User: What surface does this minibinder cover on its target, a TsaA-like domain-containing protein from Gammaproteobacteria?

Target: MKIEPIGQVHAENGTFQLQIQPQYQKGLEDLQKFSHIQLLWWGHHSDTEELRRTLTCTNPYHGGPDTLGVFATRSPFRPNPLLLSIVEIQNIDLEKGVISLYWVDAEHGTPILDIKPYLPCSDRVKNSRVAEWCQNWPDWYEDSAHFDWSKVLVY

Starting binder: SESRVFRRGLRDEFERFLRRYQRLKDSGASPELLRLFVVKYLLETGPHFQQYKEQAREEGDDDEDDYEDFRRILKRLLKQ

Computed backbone of the complex, before any changes:
């Protein structure tokens, strides 16, 4: 199986952009009709043979198990360091193939693997159940900024 | 060793995180955005810090001093 980057992240001087290669730019048509996208990116700094052997984490969460499988985490240390971010589109320049974002957590030069629109009918699950150690975590992205994470994470 | 590669990888990620945090702050990001950035990092990389500490202790490595500094910095950023 072979995956090729479709572009890269530009994240310098407070500017955040997804710069899409010319051969893929037609795929951006109508994307700006959605406010939010799923960005799939490659954790290239975690792309080493040793880090990709990671299958477990040691007791990362208060109230959690002594050993937690990496697939129950969002760690880039995993067999395939594929990461997912939900980001808000500021603007799309179709001629240049540039998506301007208000913010993205991927660093400058990060390879982009794929882009999908955020679709509430597919991506938002009402009354989802989470693991015991996550029961009191915020339900909404925007609420995370005001939650006291020091009480939850072990360290 | 494999445990030392793991600890170096985690340390490198933490240092990159701090540089990105500082650049984001210097560009005028709101306190709320800065906290969301810290939360995202902790949910992704934070699960490994306990293993870092345990390996550093078990192998008699001086990495434990670096770990305590990183831990103290993270706790400060979470309380901003």
């Amino acid at each position: 199986m072979k995956i090729e980057p479709i572009g890269q992240v530009h994240a310098e001087n407070g500017t955040f952009q997804l710069q899409i290669q010319p051969q893929y730019q037609k795929g951006l048509e109508d994307l700006q009709k959605f406010s939010h996208i799923q960005l799939l990116w490659w954790g290239h700094h975690s792309d080493t043979e040793e880090l990709r052997r990671t299958l477990t984490c040691t007791n990362p969460y208060h109230g959690g198990p002594d050993t937690l499988g990496v697939f129950a985490t969002r760690s880039p240390f995993r067999p395939n360091p594929l990461l997912l971010s939900i980001v808000e589109i500021q603007n799309i320049d179709l001629e240049k193939g540039v998506i301007s974002l208000y913010w993205v957590d991927a660093e400058h030069g990060t390879p982009i693997l794929d882009i999908k629109p955020y679709l509430p009918c597919s991506d938002r699950v009402k009354n989802s159940r989470v693991a015991e150690w996550c029961q009191n975590w915020p339900d909404w992205y925007e609420d995370s900024a005001h939650f006291d994470w020091s009480k939850v994470l072990v360290y | 060793s494999e445990s030392r590669v793991f600890r170096r990888g985690l340390r490198d990620e933490f240092e990159r995180f701090l540089r990105r945090y500082q650049r984001l702050k210097d560009s005028g990001a709101s306190p709320e955005l800065l906290r969301l950035f810290v939360v995202k990092y902790l949910l992704e990389t934070g699960p490994h810090f306990q293993q870092y500490k345990e390996q550093a202790r078990e192998e008699g490595d001086d990495d434990e001093d670096d770990y305590e500094d990183f831990r103290r910095i993270l706790k400060r950023l979470l309380k901003q």

Expert: Its three helices cover a patch of loops, short strands and helices, including the target's Phe77, Trp103, Trp149 and Tyr155. Every structure and binding effect here is predicted by computation, not measured. Each mutant is compared with the reference, the best design so far. Replacements are always in the binder, and the residues they touch are the target's.

User: What do Phe6Met, Leu36Val and Leu42Ala do? Phe6 rests on target Phe77, Leu36 on Tyr141, Ser144 and Ala145, and Leu42 on Leu153 and Tyr155.

Expert: This mutant scores below the starting design and has no reliable placement. Trimming two leucines may remove useful nonpolar surface.

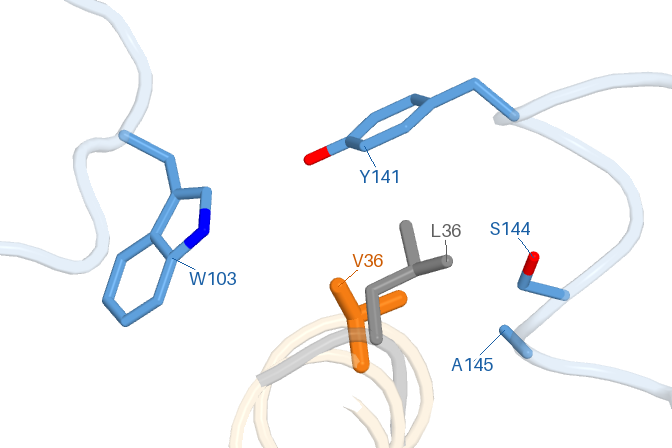
Leu36Val near target Trp103, Tyr141 and Ala145, with the old side chain gray, the new orange and target residues blue. The close-ups each come from a single predicted structure, whose polar contacts are dashed; the discussion ignores those that don't recur across predictions.

User: And Leu43Val, Gln51Ala and Lys75Ser? Leu43 touches target Trp137 and Trp149, Gln51 grazes Thr58, and Lys75 hydrogen-bonds to Tyr155's backbone.

Expert: Predicted affinity is lower, again without a trustworthy pose. All three side chains shorten and may no longer reach their partners.

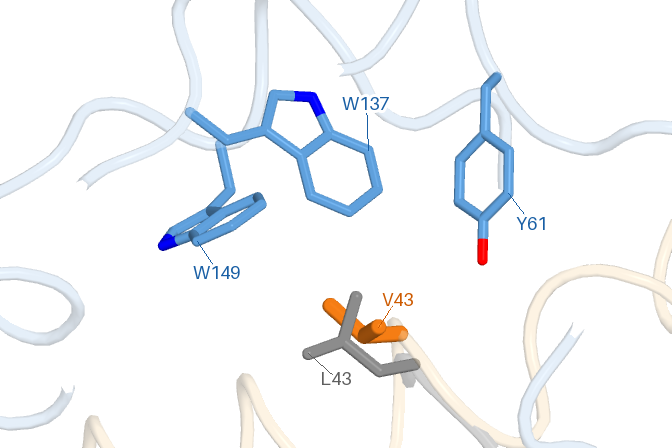
Leu43Val with target Tyr61, Trp137 and Trp149.

User: What about Glu2Asp and Gln50Asn? Glu2 forms a salt bridge with target Arg53, and Gln50 lies against Thr58.

Expert: The pair is computed to be favorable and becomes the reference. Asp2 keeps the bridge, Asn50 brushes target Thr58, Asn59 and Val154, and binder Gln51 settles onto Thr58. The shorter amide may make room for its neighbor.

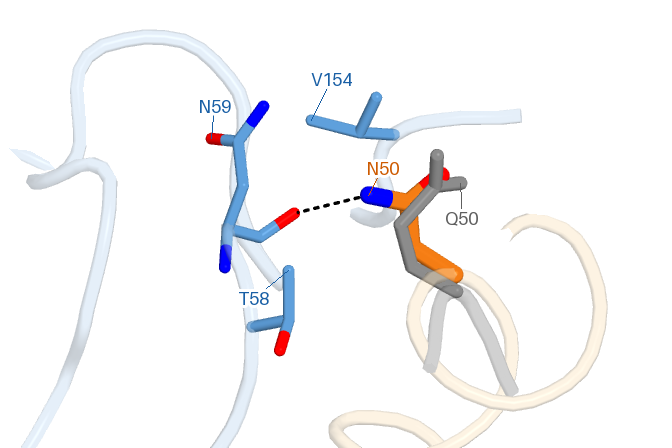
Gln50Asn with target Thr58, Asn59 and Val154.

User: How about Arg20Trp and Leu78Tyr? Arg20 touches target Glu107 and hydrogen-bonds to Asp105's backbone, while Leu78 meets Trp149.

Expert: They score below the reference. Tyr78 gains a hydrogen bond to the backbone of target Phe147, but Trp20 loses arginine's bond, and binder Lys40 loses one to Ser85. An uncharged ring probably suits the acidic patch less well.

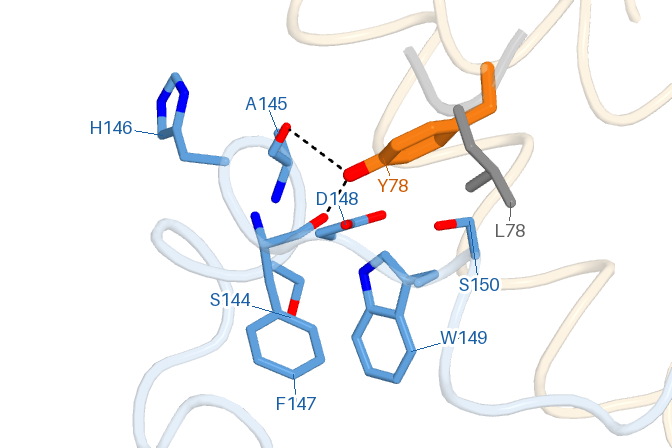
Leu78Tyr with target Phe147, Trp149 and Ser150.

User: What of Ser27Ala, Val39Ala and Leu43Ile? Ser27 skims target Gly14, Val39 touches Ser144 and Trp149, and Leu43 touches Trp137 and Trp149.

Expert: Predicted affinity is much higher, and all three carry forward. Both alanines keep the old contacts, while Ile43 trades Trp137 for Arg74. Binder Phe49 gains target Leu153, and Asn50 forms a backbone-to-backbone hydrogen bond with Val154. A smaller residue beside a reshaped one may seat helix 2 more snugly, though no replacement is isolated.

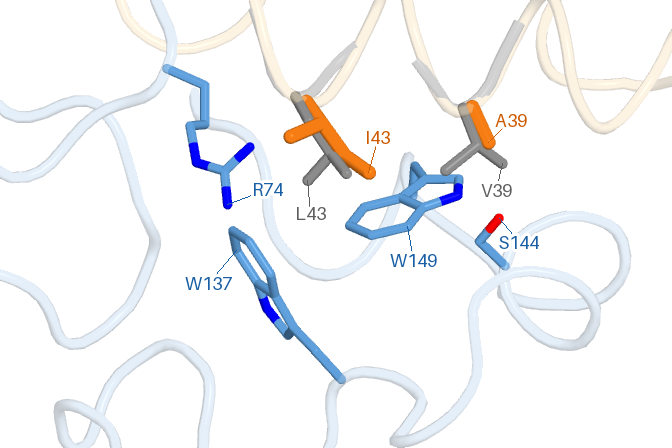
Leu43Ile and Val39Ala with target Arg74, Trp137, Ser144 and Trp149.

User: And Val5Ser, Phe6Leu and Leu78Ile? Val5 contacts target Glu50, Phe6 contacts Phe77, and Leu78 now contacts Ser150 and Tyr155.

Expert: The mutant scores level with the reference, which stays. All these contacts persist, suggesting some freedom at these positions.

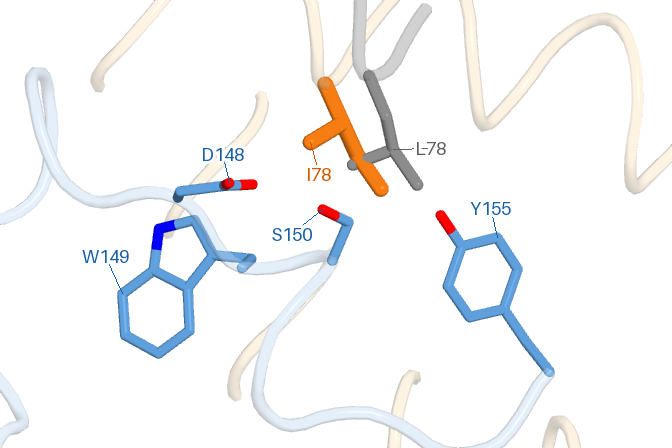
Leu78Ile with target Trp149, Ser150 and Tyr155.

User: What happens with Phe6Tyr, Glu13Asp and Tyr67Leu? Phe6 leans on target Phe77, Glu13 has no stable partner, and Tyr67 grazes Tyr155.

Expert: These are computed to be strongly unfavorable. Asp13 reaches target Phe77 and Leu67 meets Tyr155, but Tyr6 only brushes Phe77. The binder's Arg16 loses its salt bridge to Glu107, Phe49 leaves Leu153, and Asn50 loses its Val154 bond. The cost may be spread across the interface.

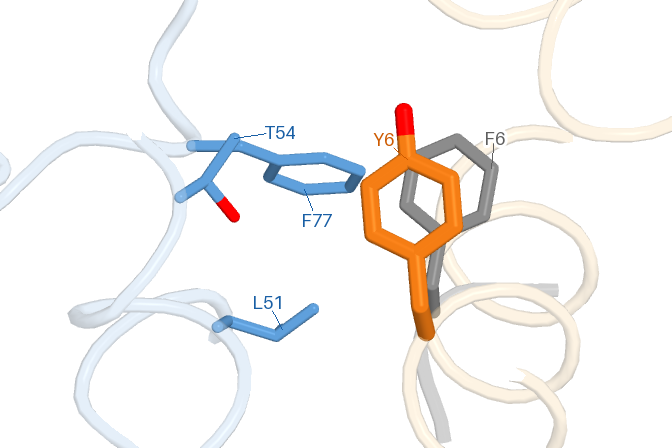
Phe6Tyr with target Leu51, Thr54 and Phe77.

User: How do Arg35Leu and Leu42Val fare? Arg35 hydrogen-bonds to the backbone of target Ala145, and Leu42 sits against Trp149 and Leu153.

Expert: They score far below the reference. Leu35 cannot make that side-chain bond. Val42 keeps its partners and adds Val152, but binder Ile43 leaves target Arg74 and Pro47 leaves Thr73, so helix 2 may sit less well.

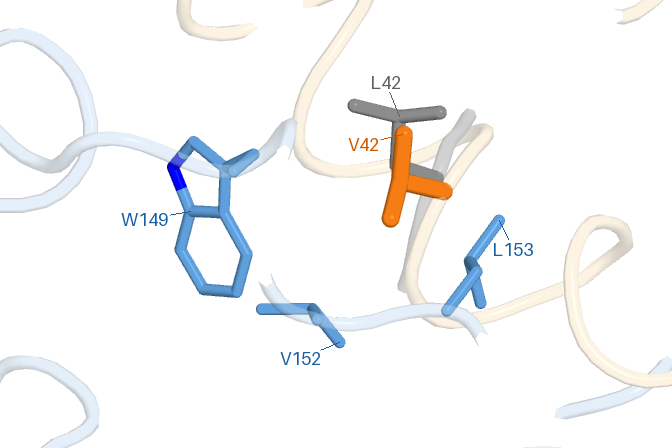
Leu42Val with target Trp149, Val152 and Leu153.

User: What about Glu13Thr, Arg16Val and Glu32Asp? Glu13 lacks a steady contact, Arg16 touches target His45 and pairs with Glu107, and Glu32 hydrogen-bonds to His146.

Expert: Predicted affinity is lower. Thr13 meets target Phe77 and Asp32 keeps its bond, but Val16 hardly reaches Glu107. The missing salt bridge is a plausible cause.

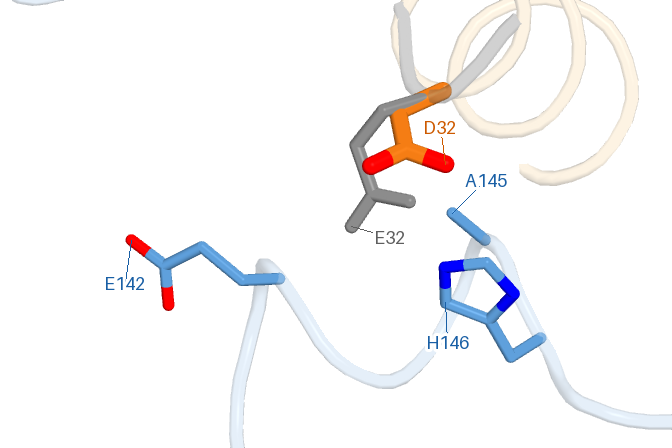
Glu32Asp with target Glu142, Ala145 and His146.

User: And Glu32Leu with Asn50Gln? Glu32 bonds to target His146, and Asn50 to the backbones of Thr58, Asn59 and Val154.

Expert: This pair is computed to be unfavorable. Leu32 only skims His146, and Gln50 touches all three partners without hydrogen-bonding. Leucine has no polar tip, and glutamine is probably too long for this geometry.

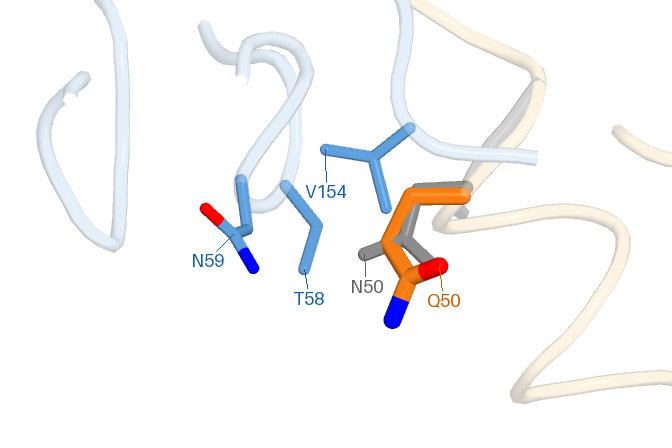
Asn50Gln with target Thr58, Asn59 and Val154.

User: What do Asp2Glu and Glu44Ser do? Asp2 pairs with target Arg53, while Glu44 rests on Arg74, close to the like-charged Asp105.

Expert: Predicted affinity is essentially unchanged, so the reference stands. Glu2 keeps the bridge, hinting that the earlier gain came from Gln50Asn. Ser44 removes the repulsion but only grazes Arg74, and binder Lys40 loses its salt bridge to Asp105. These effects may cancel.

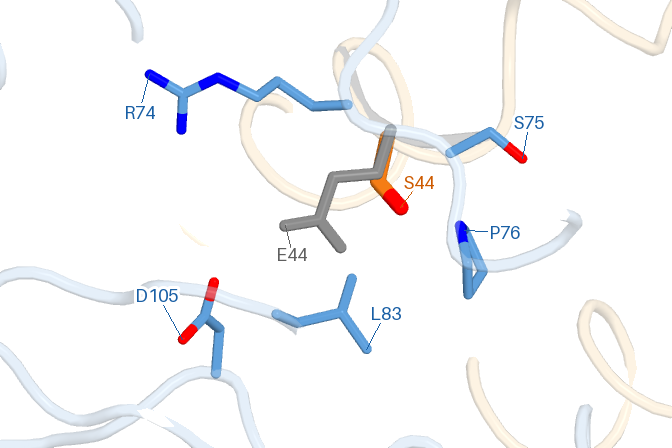
Glu44Ser with target Arg74, Ser75, Pro76 and Asp105.

User: How about Leu36Tyr, Phe37Lys and Ala39His? Leu36 touches target Trp103, Tyr141, Glu142 and Ala145, Phe37 touches Trp103 and Asp105, and Ala39 touches Ser144 and Trp149.

Expert: The mutant scores far below the reference. Tyr36 keeps most partners, Lys37 forms a salt bridge with target Asp105, and His39 hydrogen-bonds to Trp149, but binder Asn50 loses its Asn59 bond. Extra bulk at 36 and 39 may outweigh the new polar contacts.

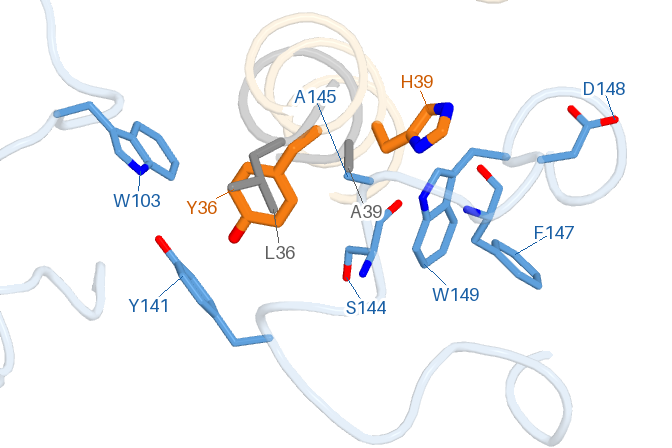
Leu36Tyr and Ala39His with target Trp103, Tyr141, Ser144 and Trp149.

User: What of Arg20Lys, His48Ile and Gln51Tyr? Arg20 bonds to target Asp105's backbone, His48 bonds to Ser75 and touches Phe77, and Gln51 lies on Thr58.

Expert: Predicted affinity is much lower. Lys20 keeps its bond, Ile48 cannot, and Tyr51 turns to target Glu50, Leu51 and Phe77. The binder shifts, and its Asp2, Val5 and Phe6 lose their contacts. The new ring may be displacing the start of helix 1.

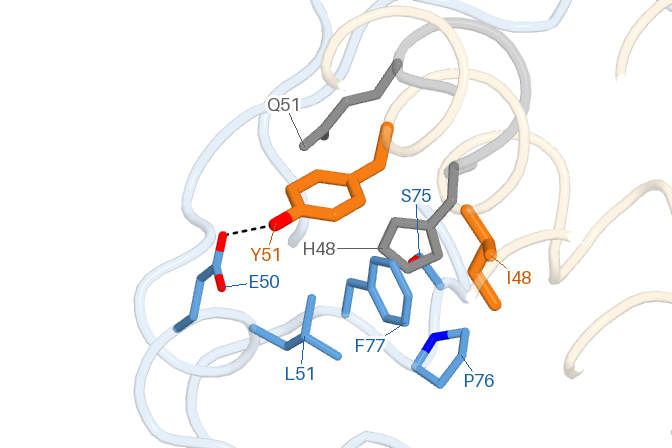
His48Ile and Gln51Tyr with target Glu50, Ser75 and Phe77, the old binder overlaid on the new pose.

User: And Glu32Ile, Leu33Tyr and Phe49Val? Glu32 bonds to target His146, Leu33 meets Trp103, and Phe49 spans Leu153 and Tyr155.

Expert: Together they are computed to be very unfavorable. Tyr33 stays on Trp103, but Ile32 loses the bond and Val49 keeps only Tyr155. Valine is probably too small to cover both nonpolar partners.

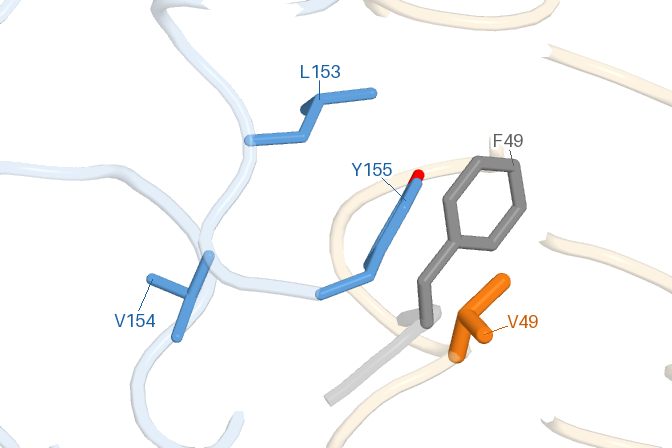
Phe49Val with target Leu153, Val154 and Tyr155.

User: What happens with Ala39Arg, Asn50Asp and Glu54Tyr? Ala39 sits against target Ser144 and Trp149, Asn50 makes its three hydrogen bonds, and Glu54 brushes Thr58.

Expert: This scores far below the reference, and no dependable pose emerges. Arginine may not fit at 39, and aspartate lacks the amide that donates hydrogen bonds to backbone carbonyls.

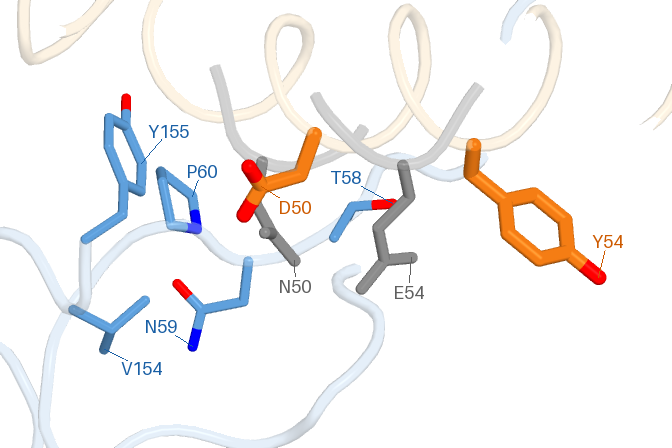
Asn50Asp and Glu54Tyr with target Thr58, Asn59 and Val154.

User: How do Arg23Glu, Phe37Ser and Thr45Tyr fare? Arg23 and Thr45 have no stable partners, while Phe37 touches target Trp103 and Asp105.

Expert: Predicted affinity is higher, making this the reference. Tyr45 lies on target Pro76 and Phe77, Glu23 skims Ala11 to Asn13, and Ser37 still touches Trp103, as binder Leu24 now does. The added ring packing may outweigh the loss of the bonds from binder Arg20 and Lys40 to Asp105.

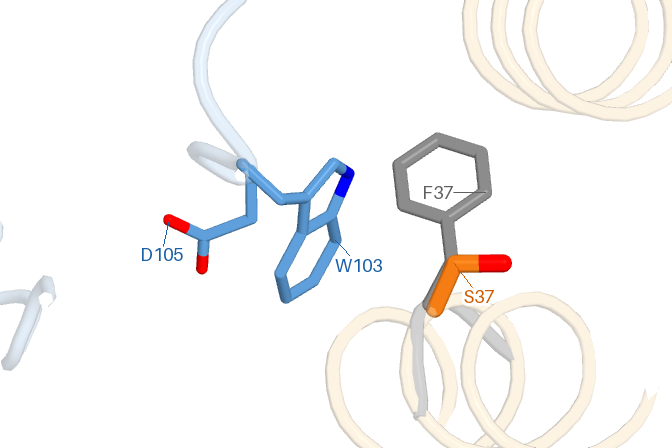
Phe37Ser with target Trp103 and Asp105.

User: What about Phe49Glu and Arg71Met? Phe49 covers target Leu153 and Tyr155, and Arg71 leans on Tyr155.

Expert: They are computed to be strongly unfavorable. Met71 touches both residues, but Glu49 has no lasting contact, and binder Asn50 loses its bonds to Thr58 and Val154. A carboxylate likely suits this nonpolar spot poorly.

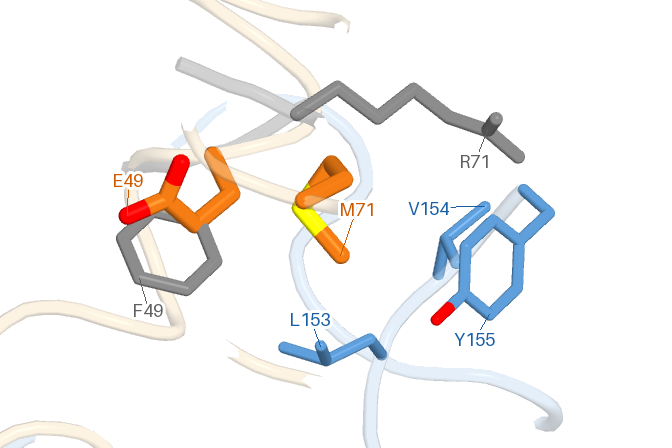
Arg71Met and Phe49Glu with target Leu153, Val154 and Tyr155.

User: And Lys40Ile, His48Pro and Asn50His? Lys40 touches target Trp103 and Tyr141, His48 bonds to Ser75, and Asn50 bonds to Thr58, Asn59 and Val154.

Expert: Predicted affinity is far lower. Ile40 keeps both partners, but Pro48 and His50 lose all those hydrogen bonds, and binder Tyr45 leaves target Phe77. Proline may also distort helix 2.

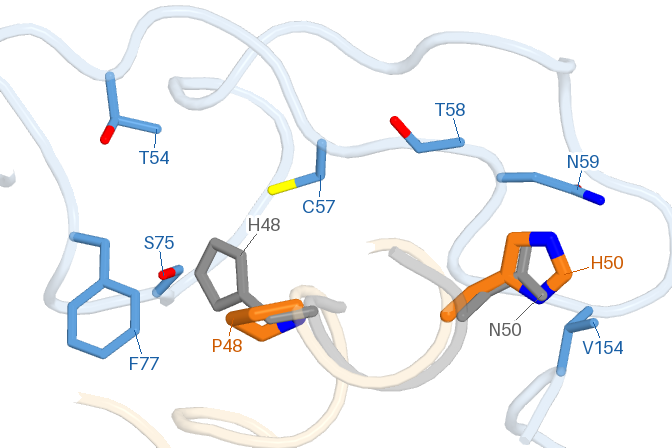
Asn50His and His48Pro with target Thr58, Asn59, Ser75 and Val154.

User: What do Leu10Phe, Glu23Ile and Leu36Thr do? Leu10 rests on target Phe77, Glu23 skims Ala11 to Asn13, and Leu36 touches Trp103 and Tyr141.

Expert: The mutant scores below the reference. Phe10 and Ile23 make only glancing contacts, Thr36 loses Trp103, and binder Arg16 and Asn50 lose bonds. Leucine's size and shape may fit better at both 10 and 36.

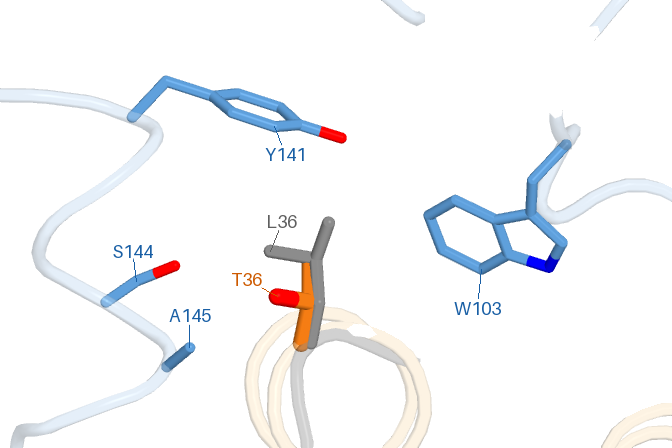
Leu36Thr with target Trp103, Tyr141, Ser144 and Ala145.

User: Which design is best overall?

Expert: The one carrying Glu2Asp, Arg23Glu, Ser27Ala, Phe37Ser, Val39Ala, Leu43Ile, Thr45Tyr and Gln50Asn. It scores far above the start, with a confidently predicted interface.

Its sequence: SDSRVFRRGLRDEFERFLRRYQELKDAGASPELLRLSVAKYLIEYGPHFNQYKEQAREEGDDDEDDYEDFRRILKRLLKQ

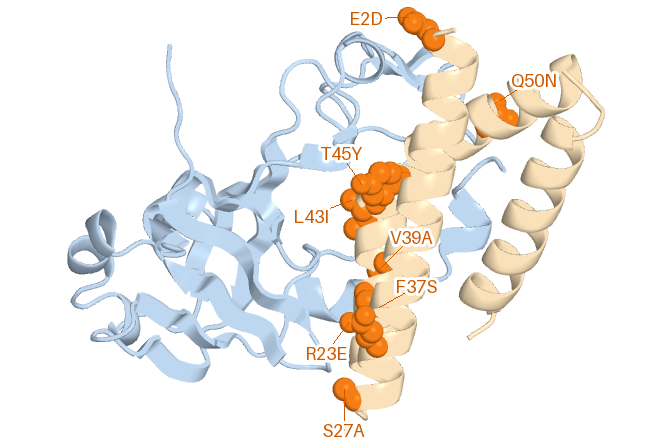
The whole final complex, with the target pale blue, the binder pale orange and side chains that differ from the start as orange spheres.

User: So what does this target want from a binder?

Expert: Replacements came in groups, so single-position lessons are inferences. The predictions favor an interface carried by helix 2: Leu36 against target Trp103 and Tyr141, a small Ala39 with Leu42 and Ile43 around Trp149, and rings at 45 and 49 against Phe77 and Tyr155. They favor precise polar partners too, with binder His48 bonding to target Ser75, Asn50 to the backbones of Thr58, Asn59 and Val154, and Arg16 to Glu107.

The binder's ends look more tolerant, accepting either acid at 2 and leucine or isoleucine at 78. The predictions disfavor bulk at 39, shorter side chains at 42, a small or charged residue at 49, and replacements at 48 or 50 that give up hydrogen bonds.